The target was tRNA threonylcarbamoyladenosine biosynthesis protein TsaE from an Elusimicrobiota bacterium.

Target sequence: MPPRRFTSRSEQKTMALAKKILDICMTKNIRLILLSGNLGSGKTVFVRGLAKAMGVKRPVKSPSFVLIQEYQGAKANLVHADLYRLDKAPDLEGIGLSEYLENPKNIVAIEWAEKLPPAWPIPAKTLTLSFHPGRTNNRRVIHIKTFPLLISKV

Starting minibinder: MTDYLVEFFGFSARVRLPDRVRPEAILRRAFRRLFRRMRRALGGDVEPEDAPVLRAQFIHVIRELQA

Predicted structure:
């Protein structure tokens, strides 16, 4: 999937991107969003933007100690996973990640997705966002690396 | 001739191709024109280095639709 870049100058811009990404996910039936980037890069701000756009009422917190948090939204549920604290050979079946993905009501956002095992099956309809520092203060460059090219007969 | 609707992150375009395309060169040429249109519409959000992956997807899906 080809990368797409989005420059964000604020948390509001990052949350606006999350709203646009959610609309695409709902329209194209994309239910897995993989997030990568260093601490403080805006990944959790993006997830808060998703939650807001989905009508989640509970405050969104980093789940890093708990690994996975579920949030009930208006039309879909947000499943927020943070793999930061996984050390080695994580038991992804034991934490139920695959089961969350199988539920069609769930949109799953995974922070620190680079910790997933290489053999872990990633659905074809998956978005990957990489968060990078920008050229000036308070800027972030977000790369969208996995996004399907959709082609249909007219 | 068959029209195909191509969509990518807000970009939309029609591509017209023969009903069955044997030479891959024809698909590569059609993709090159499509990619130029993508770059004009999406600006810096699509870079030249994205072309090989998008081309592979384009060729693969067209072949599946024509099969």
């Amino acid at each position: 999937m080809p990368p797409r870049r989005f420059t964000s100058r604020s948390e509001q811009k990052t949350m606006a991107l999350a709203k646009k990404i959610l609309d695409i996910c709902m329209t194209k039936n994309i239910r897995l969003i993989l997030l990568s980037g260093n601490l403080g890069s805006g990944k959790t701000v993006f997830v808060r933007g998703l939650a807001k756009a989905m009508g989640v009422k509970r405050p969104v917190k980093s789940p890093s100690f708990v690994l996975i948090q579920e949030y009930q939204g208006a039309k879909a549920n947000l499943v927020h996973a943070d793999l930061y604290r996984l050390d080695k050979a994580p038991d992804l079946e034991g934490i139920g990640l695959s089961e969350y993905l199988e539920n069609p009501k769930n949109i799953v956002a995974i922070e620190w997705a680079e910790k997933l095992p290489p053999a872990w099956p990633i659905p074809a309809k998956t978005l990957t966002l990489s968060f990078h520092p920008g050229r000036t203060n308070n800027r972030r460059v977000i790369h969208i690396k996995t996004f399907p090219l959709l082609i249909s007969k007219v | 001739m068959t029209d195909y609707l191509v969509e990518f992150f807000g970009f939309s375009a029609r591509v017209r191709l023969p009903d069955r395309v044997r030479p891959e060169a024809i698909l590569r040429r059609a993709f090159r024109r499509l990619f130029r249109r993508m770059r004009r519409a999406l600006g810096g959000d699509v870079e030249p280095e994205d072309a090989p992956v998008l081309r592979a997807q384009f060729i693969h899906v067209i072949r599946e639709l024509q099969a």

All structures and binding outcomes here were predicted from models of the complex, and none was measured.

The first step was Asp50Gln, and the call for predicted binding was flat. Asp50, in the binder's second helix, had rested against target Pro2, while glutamine found no lasting partner. That contact apparently mattered little, and the starting sequence remained the working design.

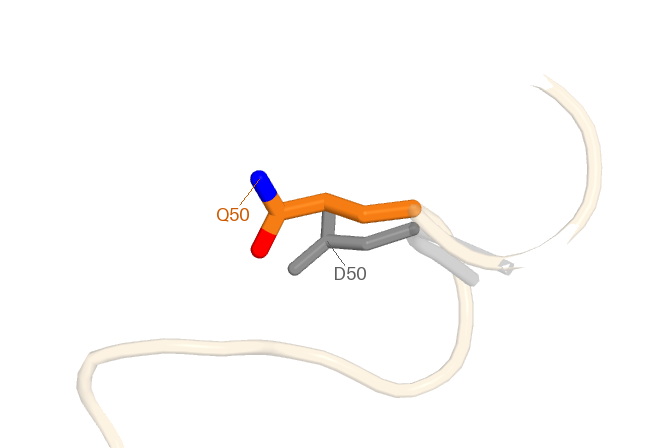
Asp50Gln, with no target residue near enough to draw; close-ups show old side chains in gray, new ones in orange and target residues in blue. In every panel, a dashed line is a polar contact in that particular model; the text goes by what most predictions agree on, which may be fewer bonds.

Phe9Tyr was predicted to lower affinity and was dropped. From the loop after the binder's first strand, Phe9 had touched target Arg4, Ile21, Ile24 and Ile144. A hydroxyl may be awkward in such mostly greasy surroundings, but the variant could not be placed reliably enough to tell.

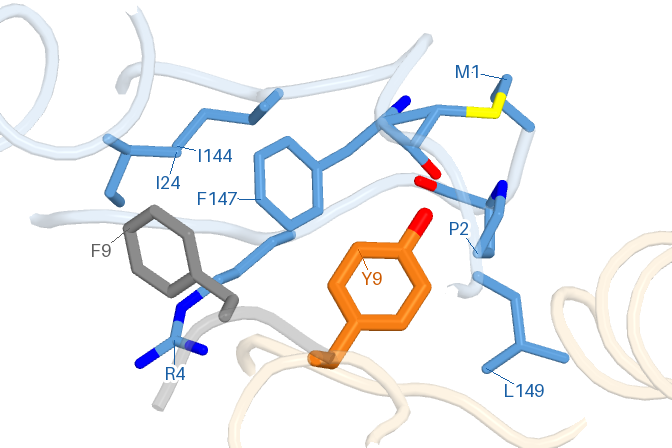
Phe9Tyr overlaid on the earlier pose, with target Arg4, Ile24 and Ile144.

Where Arg14Glu and Leu65Tyr were made together, modelled affinity was roughly preserved. Arg14, on the binder's second strand, had touched target Val154. Leu65, late in the second helix, had lain against target Ile151 and Ser152, with a backbone hydrogen bond to Lys153. The variant's placement was uncertain, and neither mutation was kept.

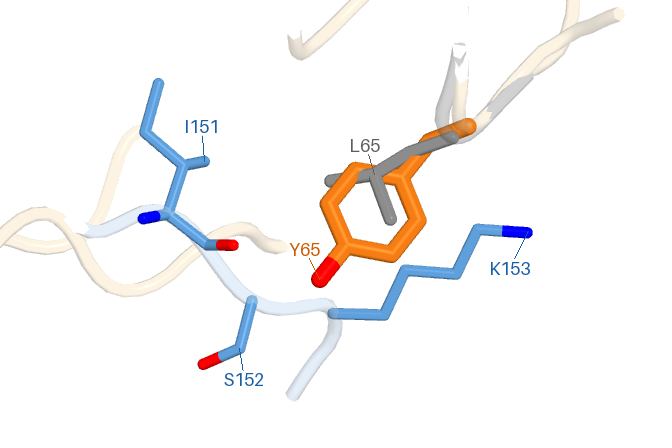
Leu65Tyr overlaid on the earlier pose, with target Ile151, Ser152 and Lys153.

For Phe9Trp, the forecast was little change in binding. No dependable pose showed whether tryptophan took over phenylalanine's contacts. Since the larger ring was tolerated, bulk alone seemed a poor explanation for the tyrosine result. Phe9 stayed.

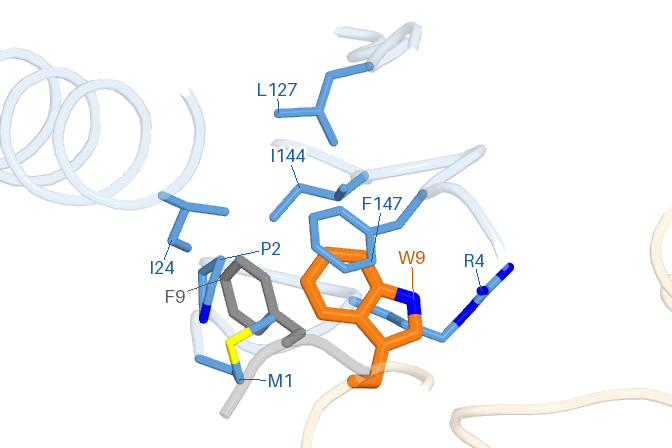
Phe9Trp, with target Arg4, Ile24 and Ile144.

Leu54Ile with Val61Gln, both in the second helix, came out as affinity-enhancing in the predictions and became the working design. Ile54 kept leucine's contact with target Leu149 and added Phe147. Gln61 still touched target Ile151, but its amide also hydrogen-bonded to the backbone of Leu149 and Ile151, which valine's side chain cannot do. Binder Phe8 and Phe9 picked up target Pro148, while Phe9 and Asp45 stopped packing against target Arg4. Either mutation could have driven the gain.

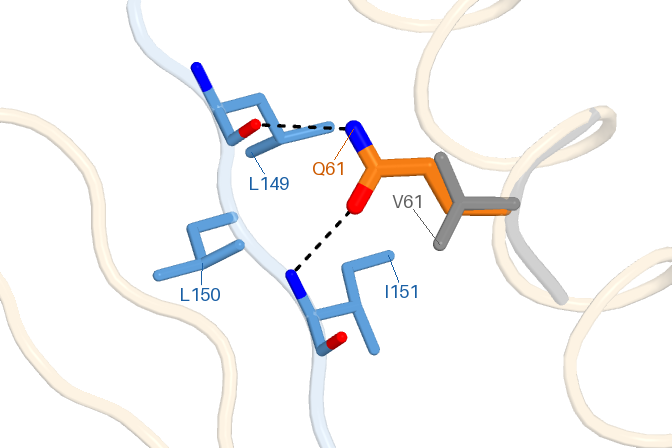
Val61Gln, with the old binder overlaid on the new pose, beside target Leu149, Leu150 and Ile151.

With Gly44Asp and Ile54Val, expected affinity fell sharply, and the pair was discarded. Binder Gly44 had no regular target partner, but aspartate could have strained its loop. Valine, a carbon smaller than Ile54, might have filled the space against target Phe147 and Leu149 less well. Without a trustworthy pose, both ideas remained guesses.

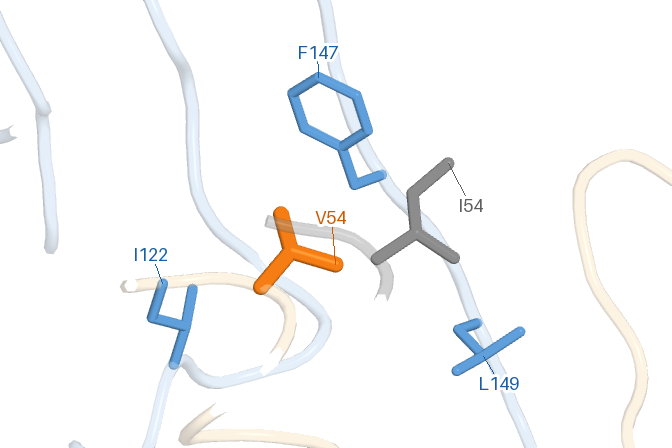
Ile54Val overlaid on the earlier pose, with target Ile122, Phe147 and Leu149.

The call for Glu49Val was a steep drop in predicted binding, so glutamate stayed. Glu49, early in the second helix, had only grazed target Lys145, and the variant had no convincing placement. So faint a contact did not explain the loss.

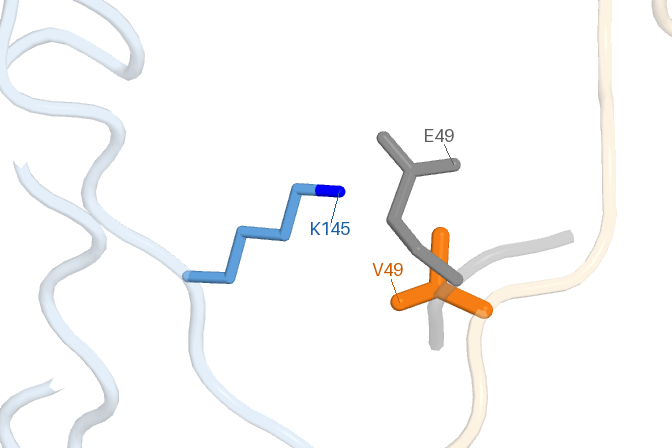
Glu49Val overlaid on the earlier pose, with target Lys145.

Glu7Ser plus Gln57Met was predicted to enhance affinity, and both were carried forward. Ser7, on the first strand, kept the backbone pairing with target Leu150. In the second helix, Gln57 had sat against target Ile122, Phe147 and Leu149 while hydrogen-bonding to the backbone of Pro123 and Phe147. Methionine gave up those bonds, kept the packing and added Ala124. A flexible, nonpolar chain plausibly suited this greasy patch, though its share of the gain was not isolated.

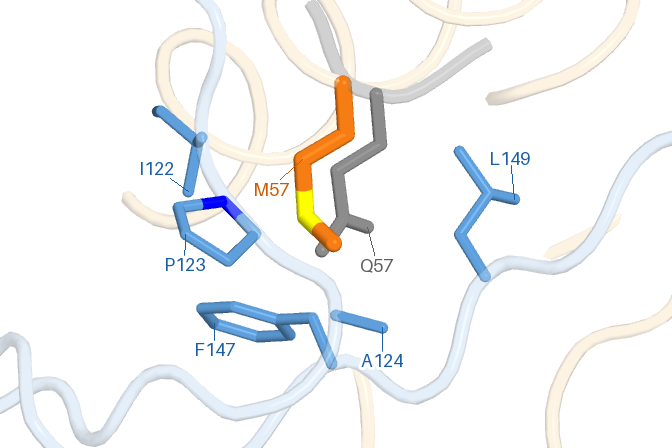
Gln57Met, with target Ile122, Ala124, Phe147 and Leu149.

Where Asp45Glu and Ala56Gln were introduced, computed affinity slipped. Binder loop residue 45 traded a contact with target Pro3 for a salt bridge to Arg4. In the second helix, Gln56 kept alanine's contact with target Ile122, added Pro118 and hydrogen-bonded to the backbone of Pro117 and Trp120. Binder Arg28 lost touch with Pro118. The new contacts looked attractive and did not account for the decline; the pair was left behind.

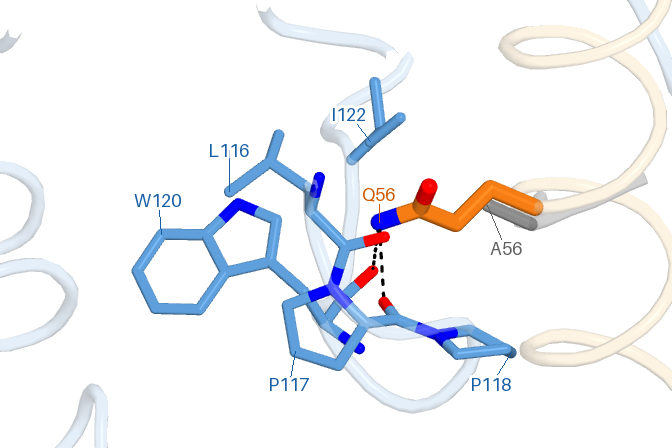
Ala56Gln, with target Pro117, Pro118, Trp120 and Ile122.

For Phe9Pro, predicted binding went up, and proline joined the working design. By then Phe9 touched only target Pro148, and proline did the same. Elsewhere, binder Val6 reached target Leu149, Asp45 formed a salt bridge with Arg4, and Glu49 hydrogen-bonded to His143, although binder Val53 left Phe147. Proline may have stiffened the loop in a useful shape, which none of the aromatic residues tried there would do.

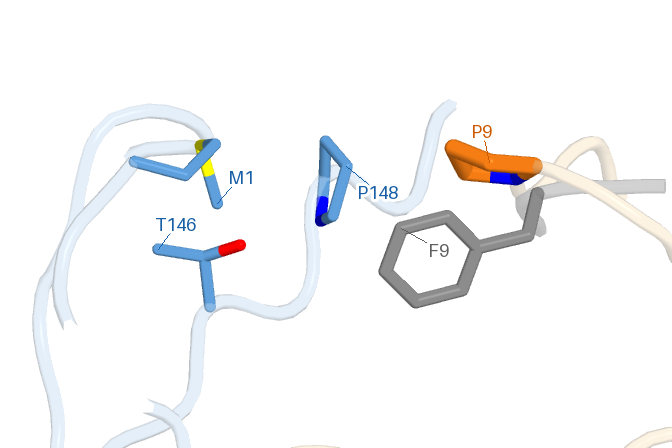
Phe9Pro, with target Thr146 and Pro148.

Met1Asp with Phe8Val was modelled as affinity-lowering and was not adopted. Binder residue 1 had no stable contact either way. On the first strand, Phe8 had covered target Phe147, Pro148 and Leu149, whereas short, branched valine reached only Leu149. Binder Glu49 also lost its bond to target His143. Reduced coverage was a possible cause, but valine was not tried alone.

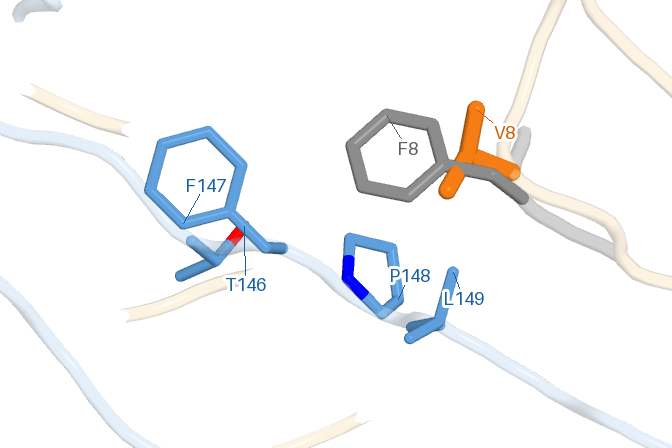
Phe8Val, with target Phe147, Pro148 and Leu149.

Once Phe8Tyr and Met57Gln were made, predicted affinity plunged, and both were rejected. Tyr8 retained all of phenylalanine's partners. Gln57 kept methionine's packing and regained its bonds to the backbone of target Pro123 and Phe147, while binder Glu49 again let go of target His143. Both mutations put polar groups against a hydrophobic surface, so the cost of shedding water may have outweighed the new bonds.

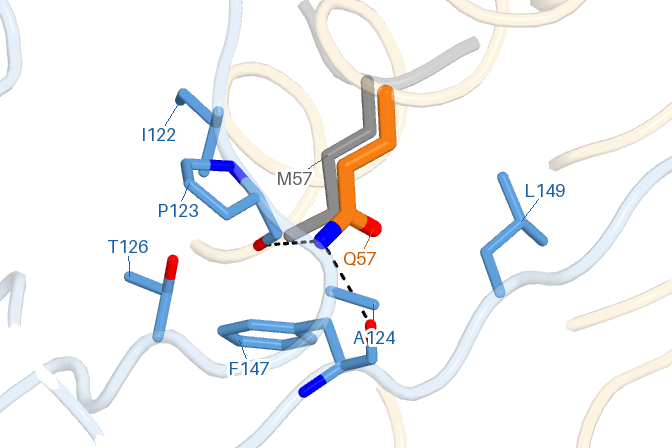
Met57Gln, with target Ile122, Pro123, Phe147 and Leu149.

Glu49Val was then tried on the current working design, and the call was stronger predicted binding, so it was kept. Glu49 had been hydrogen-bonding to target His132 and His143; valine instead settled against Ser130. Binder Glu47 took up a bond to His143 and a salt bridge to target Lys145, which also gained a backbone hydrogen bond with binder Asp45. The same mutation had fared badly before Ser7, Pro9 and Met57 arrived, suggesting that its value depended on how the rest of the binder sat.

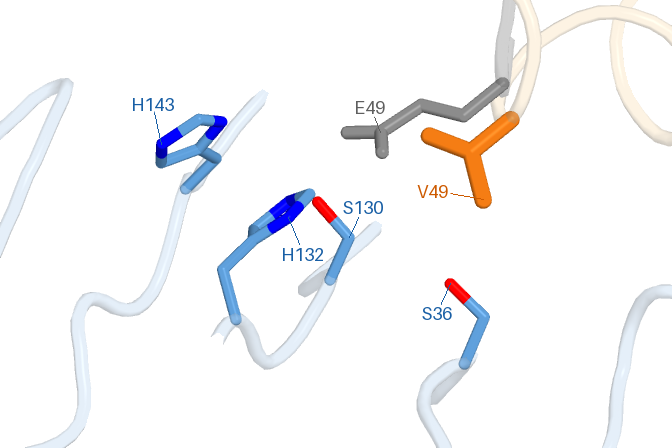
Glu49Val, with target Ser130, His132 and His143.

Phe8Met with Glu24Leu was predicted to raise affinity, and both entered the working design. Met8 held target Leu149 but gave up Pro148, so broad coverage there was apparently not essential. Leu24, in the first helix, touched target Pro118 as glutamate had, perhaps offering a better nonpolar match for the ring. Binder Val53 gained target Thr128, while Ala56 lost Pro118. The credit could not be divided.

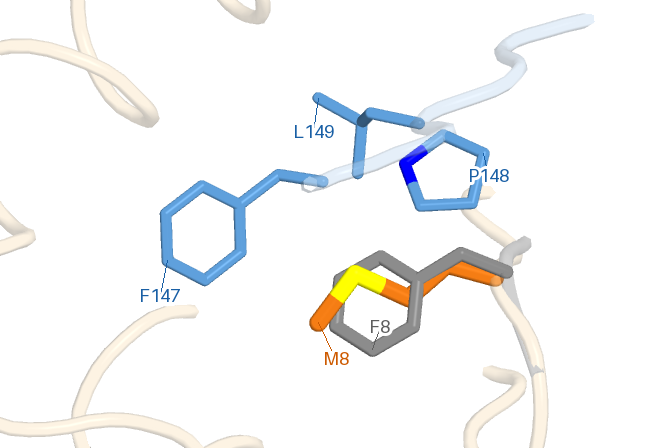
Phe8Met, with target Phe147, Pro148 and Leu149.

Where Met57Phe was made, modelled affinity dropped heavily, so methionine stayed. The ring kept target Ile122 and Phe147 but exchanged Leu149 for Pro123, and binder His60 lost both its packing and its hydrogen bond with target Ala119. Hydrophobicity alone was evidently not enough; a rigid ring probably fitted less well than a bendable chain.

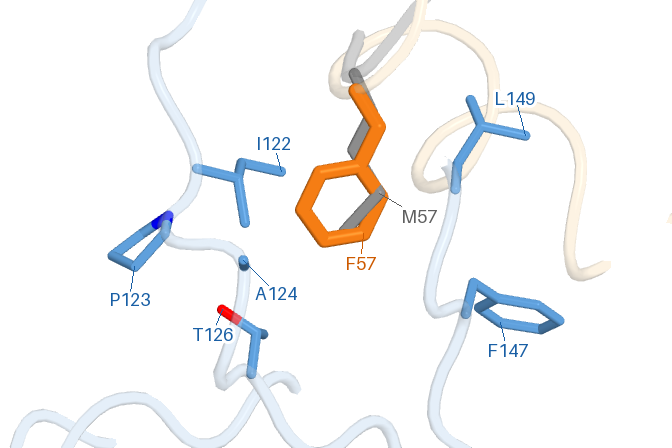
Met57Phe, with target Ile122, Pro123, Phe147 and Leu149.

For Phe58Asp, the prediction was far weaker binding, and it was discarded. Phe58, in the second helix, had leaned on target Ile151. No reliable pose emerged, but a small charged group would be expected to cover isoleucine poorly and might also have unsettled the binder's fold.

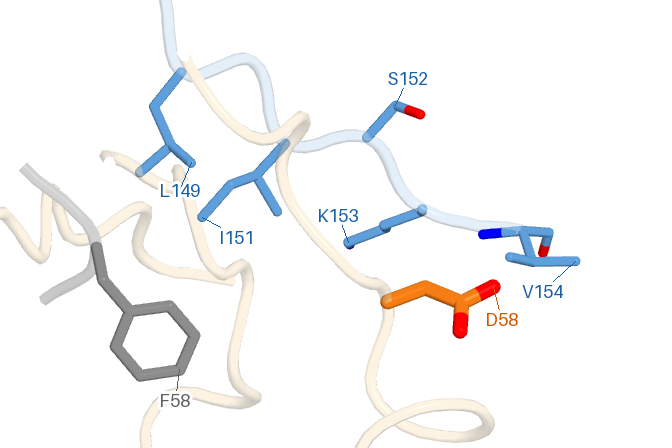
Phe58Asp overlaid on the earlier pose, with target Leu149 and Ile151.

The best design overall carried Glu7Ser, Phe8Met, Phe9Pro, Glu24Leu, Glu49Val, Leu54Ile, Gln57Met and Val61Gln. It was predicted to bind far better than the starting sequence, with a confidently modelled interface.

Final sequence: MTDYLVSMPGFSARVRLPDRVRPLAILRRAFRRLFRRMRRALGGDVEPVDAPVIRAMFIHQIRELQA

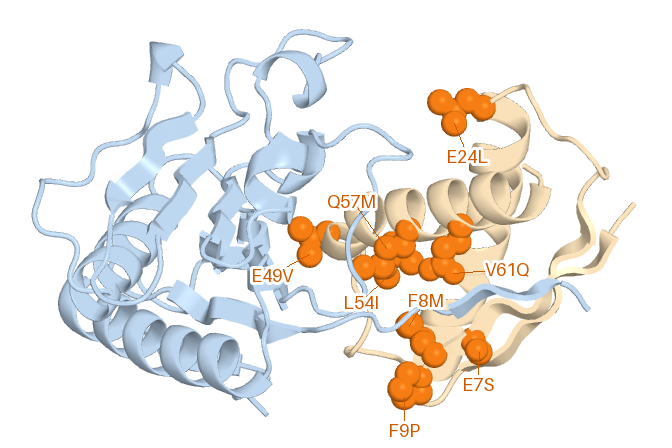
The whole final complex, with the target pale blue, the binder pale orange and the changed side chains as orange spheres.

Against this target, the predictions favored a binder strand whose residues 3, 5 and 7 paired backbones with target Val154, Ser152 and Leu150, alongside a largely nonpolar helix face. On that face, they favored Ile54 against target Phe147, flexible Met57 among Ile122, Phe147 and Leu149, and Phe58 on Ile151, with Gln61 offering an amide to exposed target backbone. Around the edges, the preferred binder had proline at 9 against target Pro148, and methionine at 8 and leucine at 24 against Leu149 and Pro118. Its acidic residues at 45, 47 and 50 met target Arg4, Arg5 and Lys145. Valine at 49 was favored only after the other changes had been made.

The models argued for avoiding phenylalanine at binder position 57, aspartate at 58 and tyrosine at 9. Less certainly, since these came in pairs, they disfavored valine at 8 or 54 and polar groups at 8 or 57. Extra hydrogen bonds alone did not guarantee better predicted binding.